Mutating a minibinder against dihydroneopterin aldolase

The target was dihydroneopterin aldolase from a Saprospiraceae bacterium.

Target sequence: MNARVGIENAEFFSFHGYYPEERKSGHVFLVTAWVELGYSNKKDQVLSNTVNYENIFRISKEEMEIPRILLETVASDILIRLKTEFPEIRNGFVRIQKQAPQLGGKVESSFVEMTL

Starting binder sequence: SELERVVAELREERDRRPDPALAEAVESAEMFLELAEIPEARRYGGGNVRQVKRLARRSPAARRIYRALRRAYRRLRRQ

A model of the two together, with the target as the first chain:
Amino acid sequence: MNARVGIENAEFFSFHGYYPEERKSGHVFLVTAWVELGYSNKKDQVLSNTVNYENIFRISKEEMEIPRILLETVASDILIRLKTEFPEIRNGFVRIQKQAPQLGGKVESSFVEMTL
Amino acid sequence: SELERVVAELREERDRRPDPALAEAVESAEMFLELAEIPEARRYGGGNVRQVKRLARRSPAARRIYRALRRAYRRLRRQ
Repeated sequence: MNARVGIENAEFFSFHGYYPEERKSGHVFLVTAWVELGYSNKKDQVLSNTVNYENIFRISKEEMEIPRILLETVASDILIRLKTEFPEIRNGFVRIQKQAPQLGGKVESSFVEMTL
Repeated sequence: SELERVVAELREERDRRPDPALAEAVESAEMFLELAEIPEARRYGGGNVRQVKRLARRSPAARRIYRALRRAYRRLRRQ
């Protein structure tokens, strides 16, 4: 039995981008991140010793505060930190959305996704 | 500035000898310098300081960047 724990569409204003002028303006990003854990009915071992959504939010926030050229780097670093700090994680997922991207048309968001 | 001088010196060191932590620290410091030129973005440089602090544990040269970057950040925040 697996449990999934995560955050959905956490909003950050961050300075990621390939071009310097893109990085200087800053943009609104949304982060969705979750992990899968083994679950059992032995209450003392499952929830007291596992990652929670506060940890997931903290790690996501810290990595989003480091400007990167590629969003894939941010997503990768979030997952690597989650696995390193919580080795019991079975799977993990991160999506980073850039809101209202300048693509020459009306697009609500662009995104990268990464799995462990 | 001190940070600009330290980054320039250590960019040359990066090129002479492979040190991935130093290379990443140089990049992060350069991005901080970009943000520091923008008054509205100055409050967002804390992430760069935190990242370079982590890298300094893996590279003595990155520690020089960390110290200069931390001082530059503190001066920026006081303004």

All structures and binding effects described here were computed rather than measured.

Round 1 gave the binder phenylalanine in place of Tyr44 and serine in place of Gln51. Both old residues sat in helix 3, resting against the target's Phe15 and Ile66 respectively. The variant was predicted to bind less tightly than the incumbent, at this point the starting design. It yielded no reliable bound structure. The short serine may have lost touch with Ile66, but a paired change could not show which mutation was responsible.

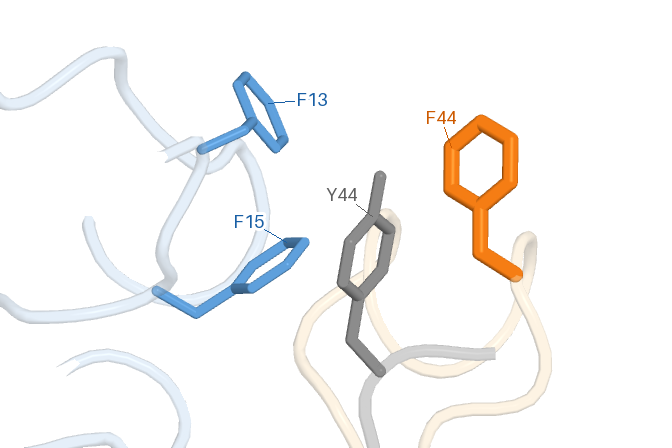
Phenylalanine in place of Tyr44, laid onto the earlier design's pose, with the old side chain gray, the new one orange and the target's Phe13 and Phe15 blue. Throughout, dashed lines are the polar contacts of just the one model drawn; some don't hold up in repeat predictions, and the text doesn't count them.

Round 2 put aspartate in place of Leu35, which lay against the target's Phe15 from helix 2, and lysine in place of Ile38, a loop residue touching the target's Lys24. The result was likely a poorer binder than the incumbent, and its placement was uncertain. Aspartate is a poor partner for an aromatic ring and two lysines repel, so either could have hurt.

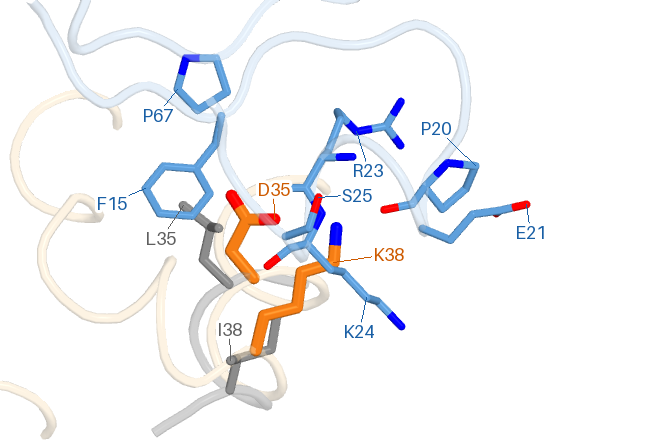
Aspartate in place of Leu35 and lysine in place of Ile38, laid onto the earlier pose near the target's Phe15, Arg23 and Lys24.

Round 3 tried lysine in place of Glu24 and valine in place of Arg50. Glu24, in helix 2, formed a salt bridge with the target's Arg68. Arg50, in helix 3, formed one with the target's Glu65 and also lay against Glu62, hydrogen bonding to its backbone. The pair impaired predicted binding and left no dependable model of the complex. Reversing one charge and deleting another presumably broke both bridges.

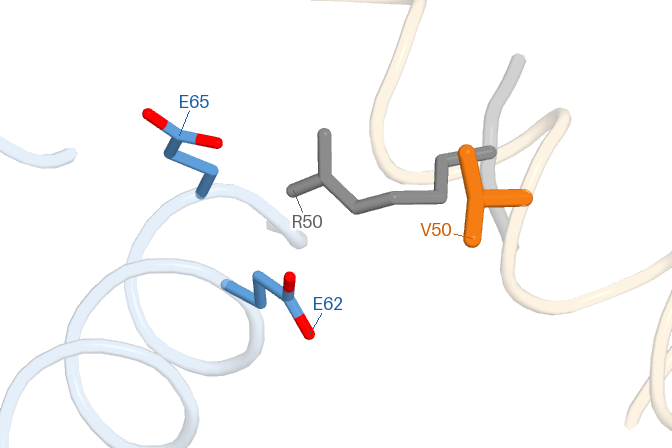
Valine in place of Arg50, with the target's Glu62 and Glu65.

Round 4 placed alanine instead of Ile38, the neighbor of the target's Lys24, and methionine instead of Arg54. That helix 3 arginine paired with the target's Glu63 but also sat near its positive Arg68 and Arg81. This variant was expected to bind more weakly than the incumbent, and could not be placed with confidence. Any relief from repulsion may have been outweighed by losing the salt bridge or the isoleucine's bulk.

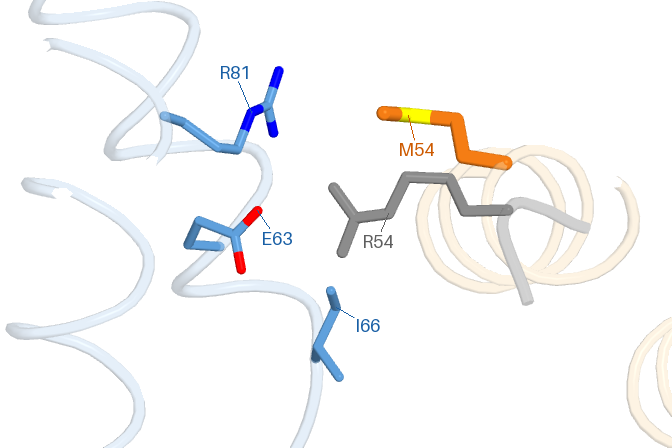
Methionine in place of Arg54, laid onto the earlier pose near the target's Glu63, Ile66 and Arg81.

Round 5 introduced glutamate in place of Gly47, which only grazed the target's Glu65 and Ile66 from helix 3. It was likely a weaker binder than the incumbent, with no clear binding arrangement. Glycine has no side chain, so glutamate may have crowded the spot while bringing negative charge toward an acidic stretch of the target.

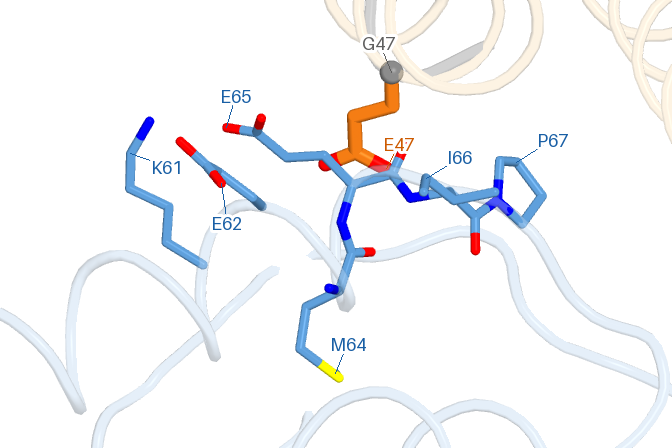
Glutamate in place of Gly47, laid onto the earlier pose near the target's Glu62, Glu65 and Ile66.

Round 6 tested phenylalanine in place of Tyr44 alone, at the position touching the target's Phe15. It greatly improved predicted binding and became the incumbent. Phe44 kept that contact and added the target's Ser14 and Glu65. Elsewhere, the binder's Glu27 met the target's Ile69, and the binder's Glu34 met the target's Pro20 and Lys24. Shedding a hydroxyl, which is costly to bury without a partner, probably let the ring settle more snugly. In hindsight, this pointed to the serine as the liability in round 1.

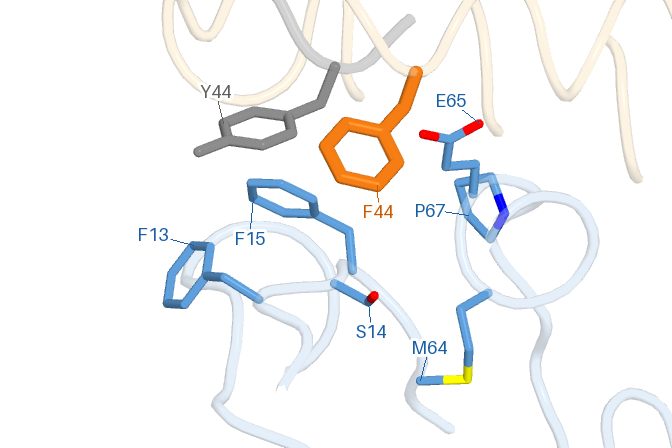
Phenylalanine in place of Tyr44, with the target's Ser14, Phe15 and Glu65.

Round 7 put alanine in place of Leu10 in helix 1 and leucine in place of Ala61 in helix 4. Neither old residue had a lasting contact with the target. The variant was predicted to bind more tightly than the incumbent, and both mutations were carried forward. The new residues also stayed off the target, so contacts did not explain the gain. One or both may have adjusted how the binder's helices fit together.

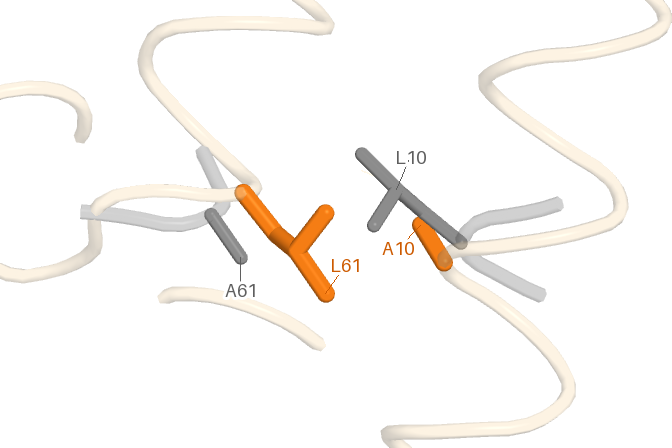
Alanine in place of Leu10 and leucine in place of Ala61, with no target residue close enough to draw.

Round 8 tried isoleucine in place of the binder's Leu69, a helix 4 residue away from the interface. This was likely a poorer binder than the incumbent. The isoleucine made no steady target contact either, but the binder's Met31 gained the target's Ile69 while Phe44 lost the target's Ser14. That exchange suggested a small shift in fit without clearly explaining the decline.

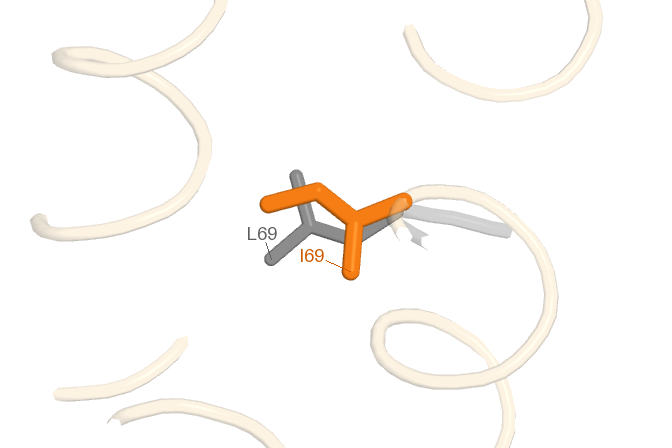
Isoleucine in place of Leu69, with no target residue close enough to draw.

Round 9 brought tryptophan in place of Glu27, which leaned on the target's Ile69 from helix 2. The mutation sharply impaired predicted binding. Tryptophan touched the same isoleucine and found no further partner, so the contacts left the loss unexplained. A large ring may simply have suited this spot less than a flexible, charged side chain.

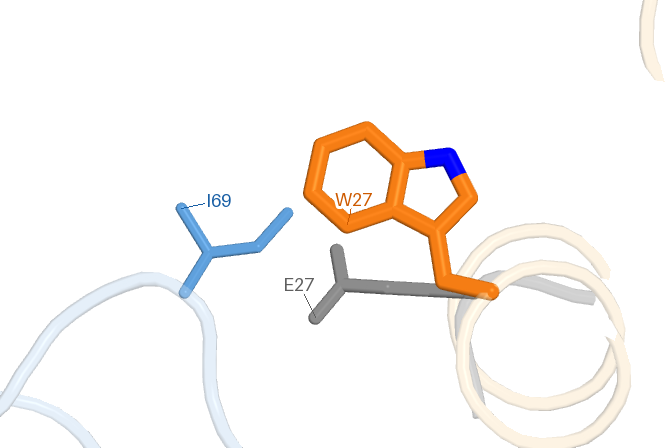
Tryptophan in place of Glu27, with the target's Ile69.

Round 10 combined arginine in place of Glu34 with glutamine in place of Phe44. Glu34, in helix 2, formed a salt bridge with the target's Arg23 and touched its Pro20 and Lys24. Phe44 by then lay against the target's Ser14, Phe15, Glu65 and Pro67. The variant was expected to bind far less tightly than the incumbent, and no trustworthy complex emerged. Arginine would face like charges, while glutamine would remove an aromatic anchor.

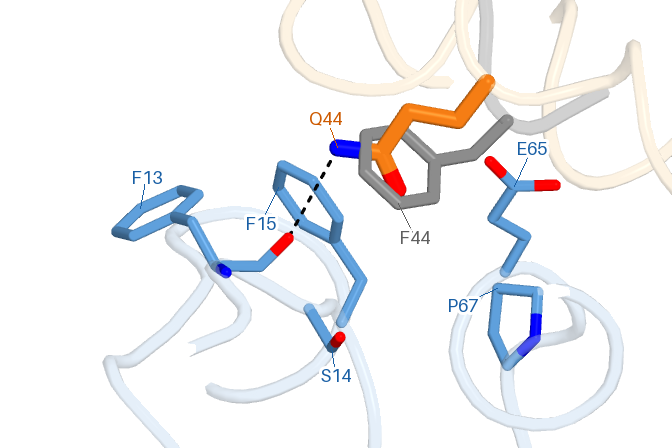
Glutamine in place of Phe44, with the target's Ser14, Phe15, Glu65 and Pro67.

Round 11 put methionine in place of Glu24, the partner of the target's Arg68, and valine in place of Glu40, which touched the target's Phe15 from helix 3. The result was likely a much poorer binder than the incumbent, with an unresolved position on the target. Methionine could not keep the salt bridge, and valine, branched close to the backbone, may have suited the helix badly.

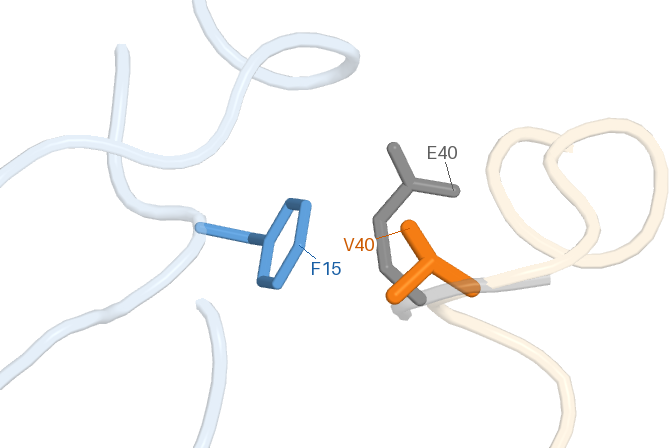
Valine in place of Glu40, laid onto the earlier pose beside the target's Phe15.

Round 12 paired asparagine in place of Glu40, beside the target's Phe15, with phenylalanine in place of Arg54, which bridged to the target's Glu63. Together they severely impaired predicted binding, and the model found no convincing fit. As in round 4, the bridge was given up for an uncharged side chain, though again a second mutation clouded the cause.

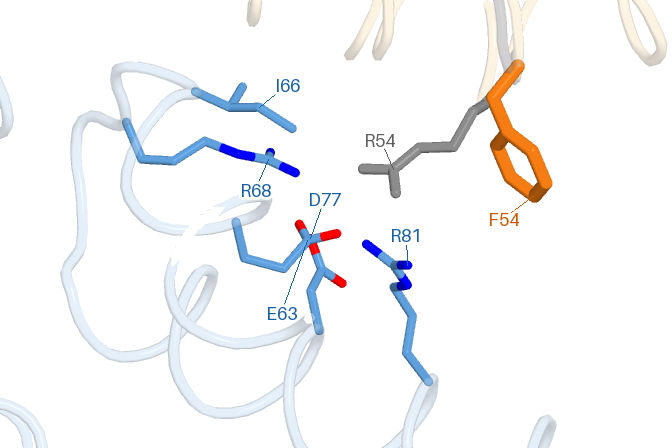
Phenylalanine in place of Arg54, laid onto the earlier pose near the target's Glu63, Arg68 and Arg81.

Round 13 tried glutamine in place of Glu40, against the target's Phe15, and tyrosine in place of Asn48, which just brushed the target's Pro67 from helix 3. The variant was predicted to bind much more weakly than the incumbent. Gln40 kept Phe15 and hydrogen bonded to the target's backbone at Lys24, while Tyr48 lay against the target's Ile66 and Pro67 and bonded to the latter's backbone. In helix 2, Met31 gained the target's Ile69, but Met31, Glu34 and Leu35 lost the target's Pro67, Lys24 and Phe15 respectively. The new contacts may have come at the price of unseating that helix.

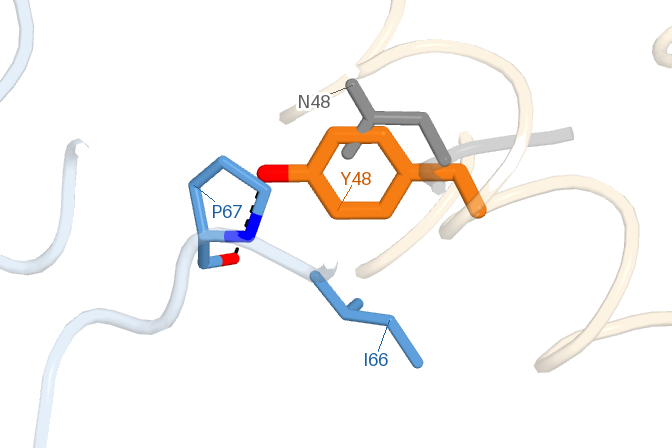
Tyrosine in place of Asn48, with the target's Ile66 and Pro67.

Round 14 introduced serine in place of Glu40 and tryptophan in place of Phe44, changing two residues that shared the target's Phe15. This was likely a far poorer binder than the incumbent, and gave no reliable bound structure. Serine may have been too short to cover the target's ring, or tryptophan too large to fit beside it.

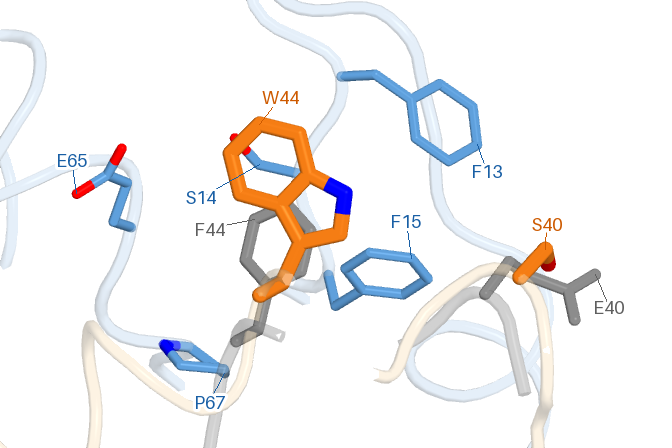
Tryptophan in place of Phe44 and serine in place of Glu40, with the target's Phe13, Phe15 and Pro67.

Round 15 put threonine in place of Ile38, next to the target's Lys24, and tyrosine in place of Leu55, a helix 3 residue with no stable target contact. The pair greatly weakened predicted binding and left the docking uncertain. Threonine offered less nonpolar surface to the lysine's carbon chain, and tyrosine could have disturbed the binder's own fold.

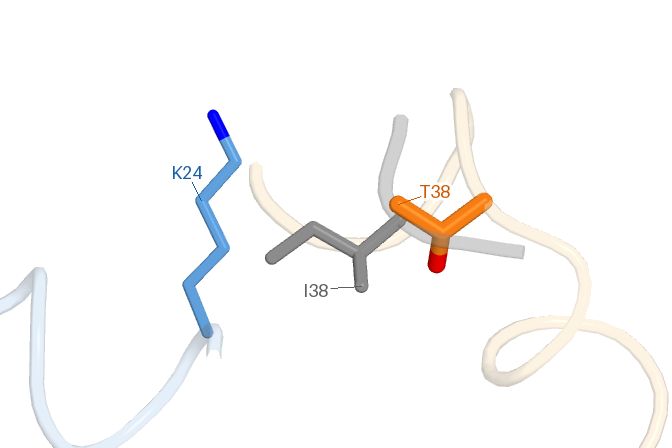
Threonine in place of Ile38, with the target's Lys24.

Round 16 isolated tryptophan in place of Phe44, whose ring lay among the target's Ser14, Phe15, Glu65 and Pro67. The variant was expected to bind far less tightly than the incumbent. Trp44 kept only Phe15 of these and added the target's Phe13. The binder's Leu35 lost the target's Pro67, although Asn48 gained it and Met31 reached the target's Ile69. The double ring was probably too big to sit where phenylalanine had, which could also account for round 14.

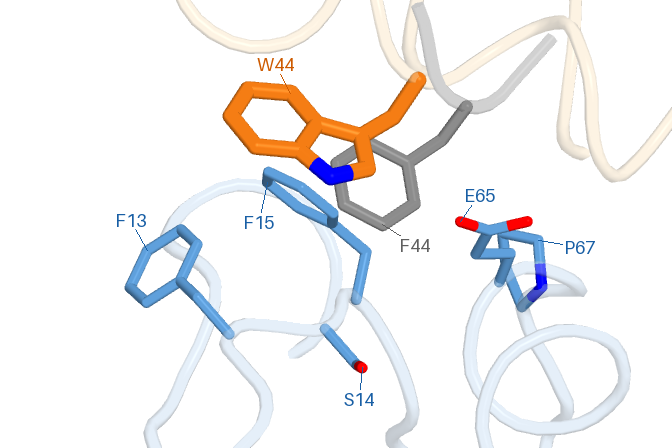
Tryptophan in place of Phe44, with the target's Phe13, Ser14, Phe15, Glu65 and Pro67.

Round 17 tested valine in place of Met31 and phenylalanine in place of Leu35, both in helix 2. Met31 stretched across the target's Arg23, Pro67 and Arg68, and Leu35 touched its Phe15 and Pro67. The result was likely a much weaker binder than the incumbent, without a dependable placement. Both replacements were hydrophobic, so shape was the probable problem: valine lacks methionine's reach, and phenylalanine needs more room than leucine.

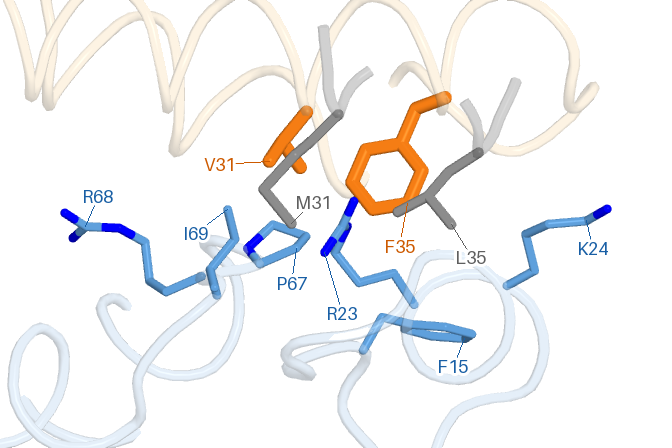
Valine in place of Met31 and phenylalanine in place of Leu35, with the target's Phe15, Arg23, Pro67 and Arg68.

Round 18 put arginine in place of Ile38, against the target's Lys24, and tyrosine back in place of Phe44, in the patch around the target's Phe15. The combination strongly impaired predicted binding. Arg38 still touched Lys24 and hydrogen bonded to its backbone, but Tyr44 held only Phe15. The binder's Glu34 lost Lys24, while Met31 gained the target's Ile69. Given round 6, the restored hydroxyl was a likely cause, though arginine's positive charge may have contributed.

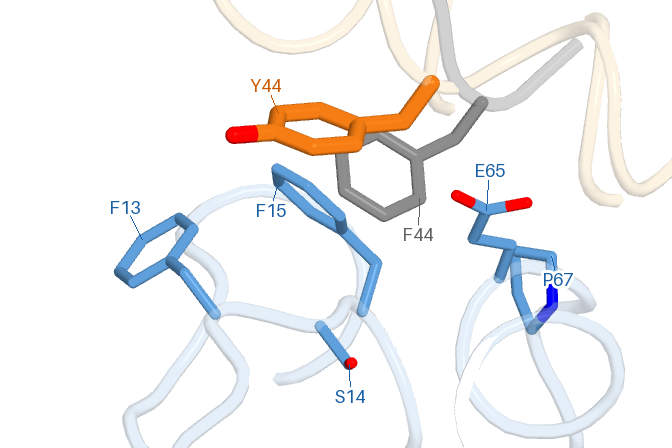
Tyrosine in place of Phe44, with the target's Ser14, Phe15, Glu65 and Pro67.

Round 19 combined alanine in place of Gly45, in helix 3, with isoleucine in place of Leu69, in helix 4. Neither old residue steadily touched the target. The variant was predicted to bind more tightly than the incumbent and replaced it. Both new residues stayed off the target, but Phe44 traded the target's Glu65 for Phe13, and Asn48 hydrogen bonded to the target's backbone at Pro67. Met31 gained the target's Ile69 and Glu34 lost its Lys24. Since the isoleucine alone had lowered predicted binding in round 8, the gain probably depended on the alanine, which may have steadied the helix next to Phe44.

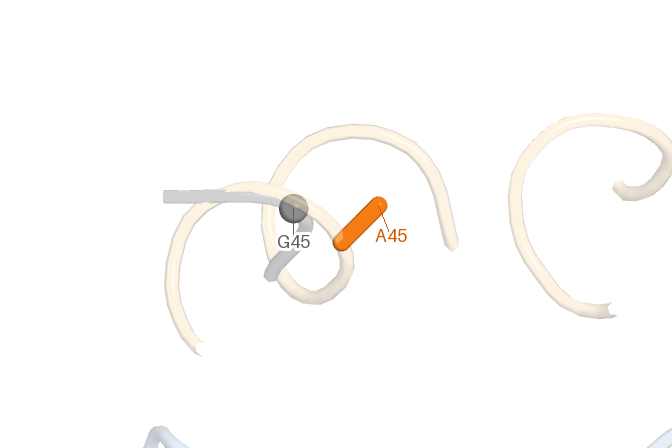
Alanine in place of Gly45, with no target residue close enough to draw.

That variant was the best overall, with a confidently modelled interface and far better predicted binding than the start. Its mutations were Ala10, Phe44, Ala45, Leu61 and Ile69, of which only Phe44 steadily touched the target.

Final binder sequence: SELERVVAEAREERDRRPDPALAEAVESAEMFLELAEIPEARRFAGGNVRQVKRLARRSPLARRIYRAIRRAYRRLRRQ

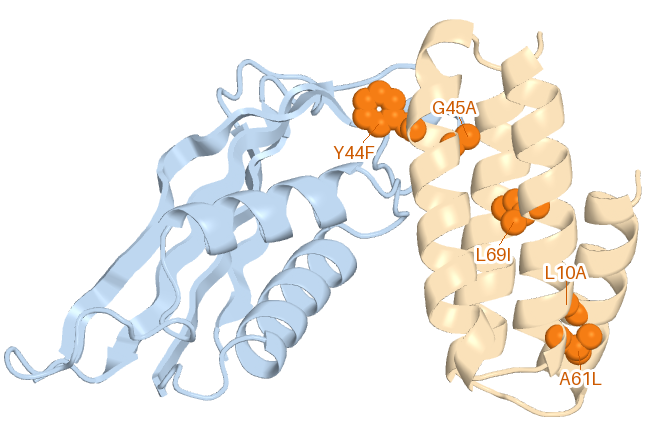
The final complex, with the target pale blue, the binder pale orange and the side chains that differ from the start as orange spheres.

Against this target, the predictions favored a closely fitted nonpolar center. Binder position 44 did best with phenylalanine, set against the target's Phe13, Ser14, Phe15 and Pro67, while tyrosine and tryptophan each fared much worse. Leu35, Ala41 and Glu40 also covered the target's Phe15. The long, flexible Met31 spanned the target's Arg23, Pro67, Arg68 and Ile69, and Glu27, Ile38 and Gln51 rested on the target's Ile69, Lys24 and Ile66 respectively.

Around that center, the predictions favored complementary charges: binder Glu34 for the target's Arg23, and binder Arg50 and Arg54 for its Glu65 and Glu63. Binder Asn48 supplied a hydrogen bond to the target's backbone. Most of these residues were only changed in pairs, so their individual importance remained uncertain.

The predictions argued against removing or reversing those charges, against glutamate at position 47 or tryptophan at 27, and against adding bulk merely to gain contacts. They favored keeping the fitted side chains and exploring small changes behind the interface, where a mutation could help without touching the target.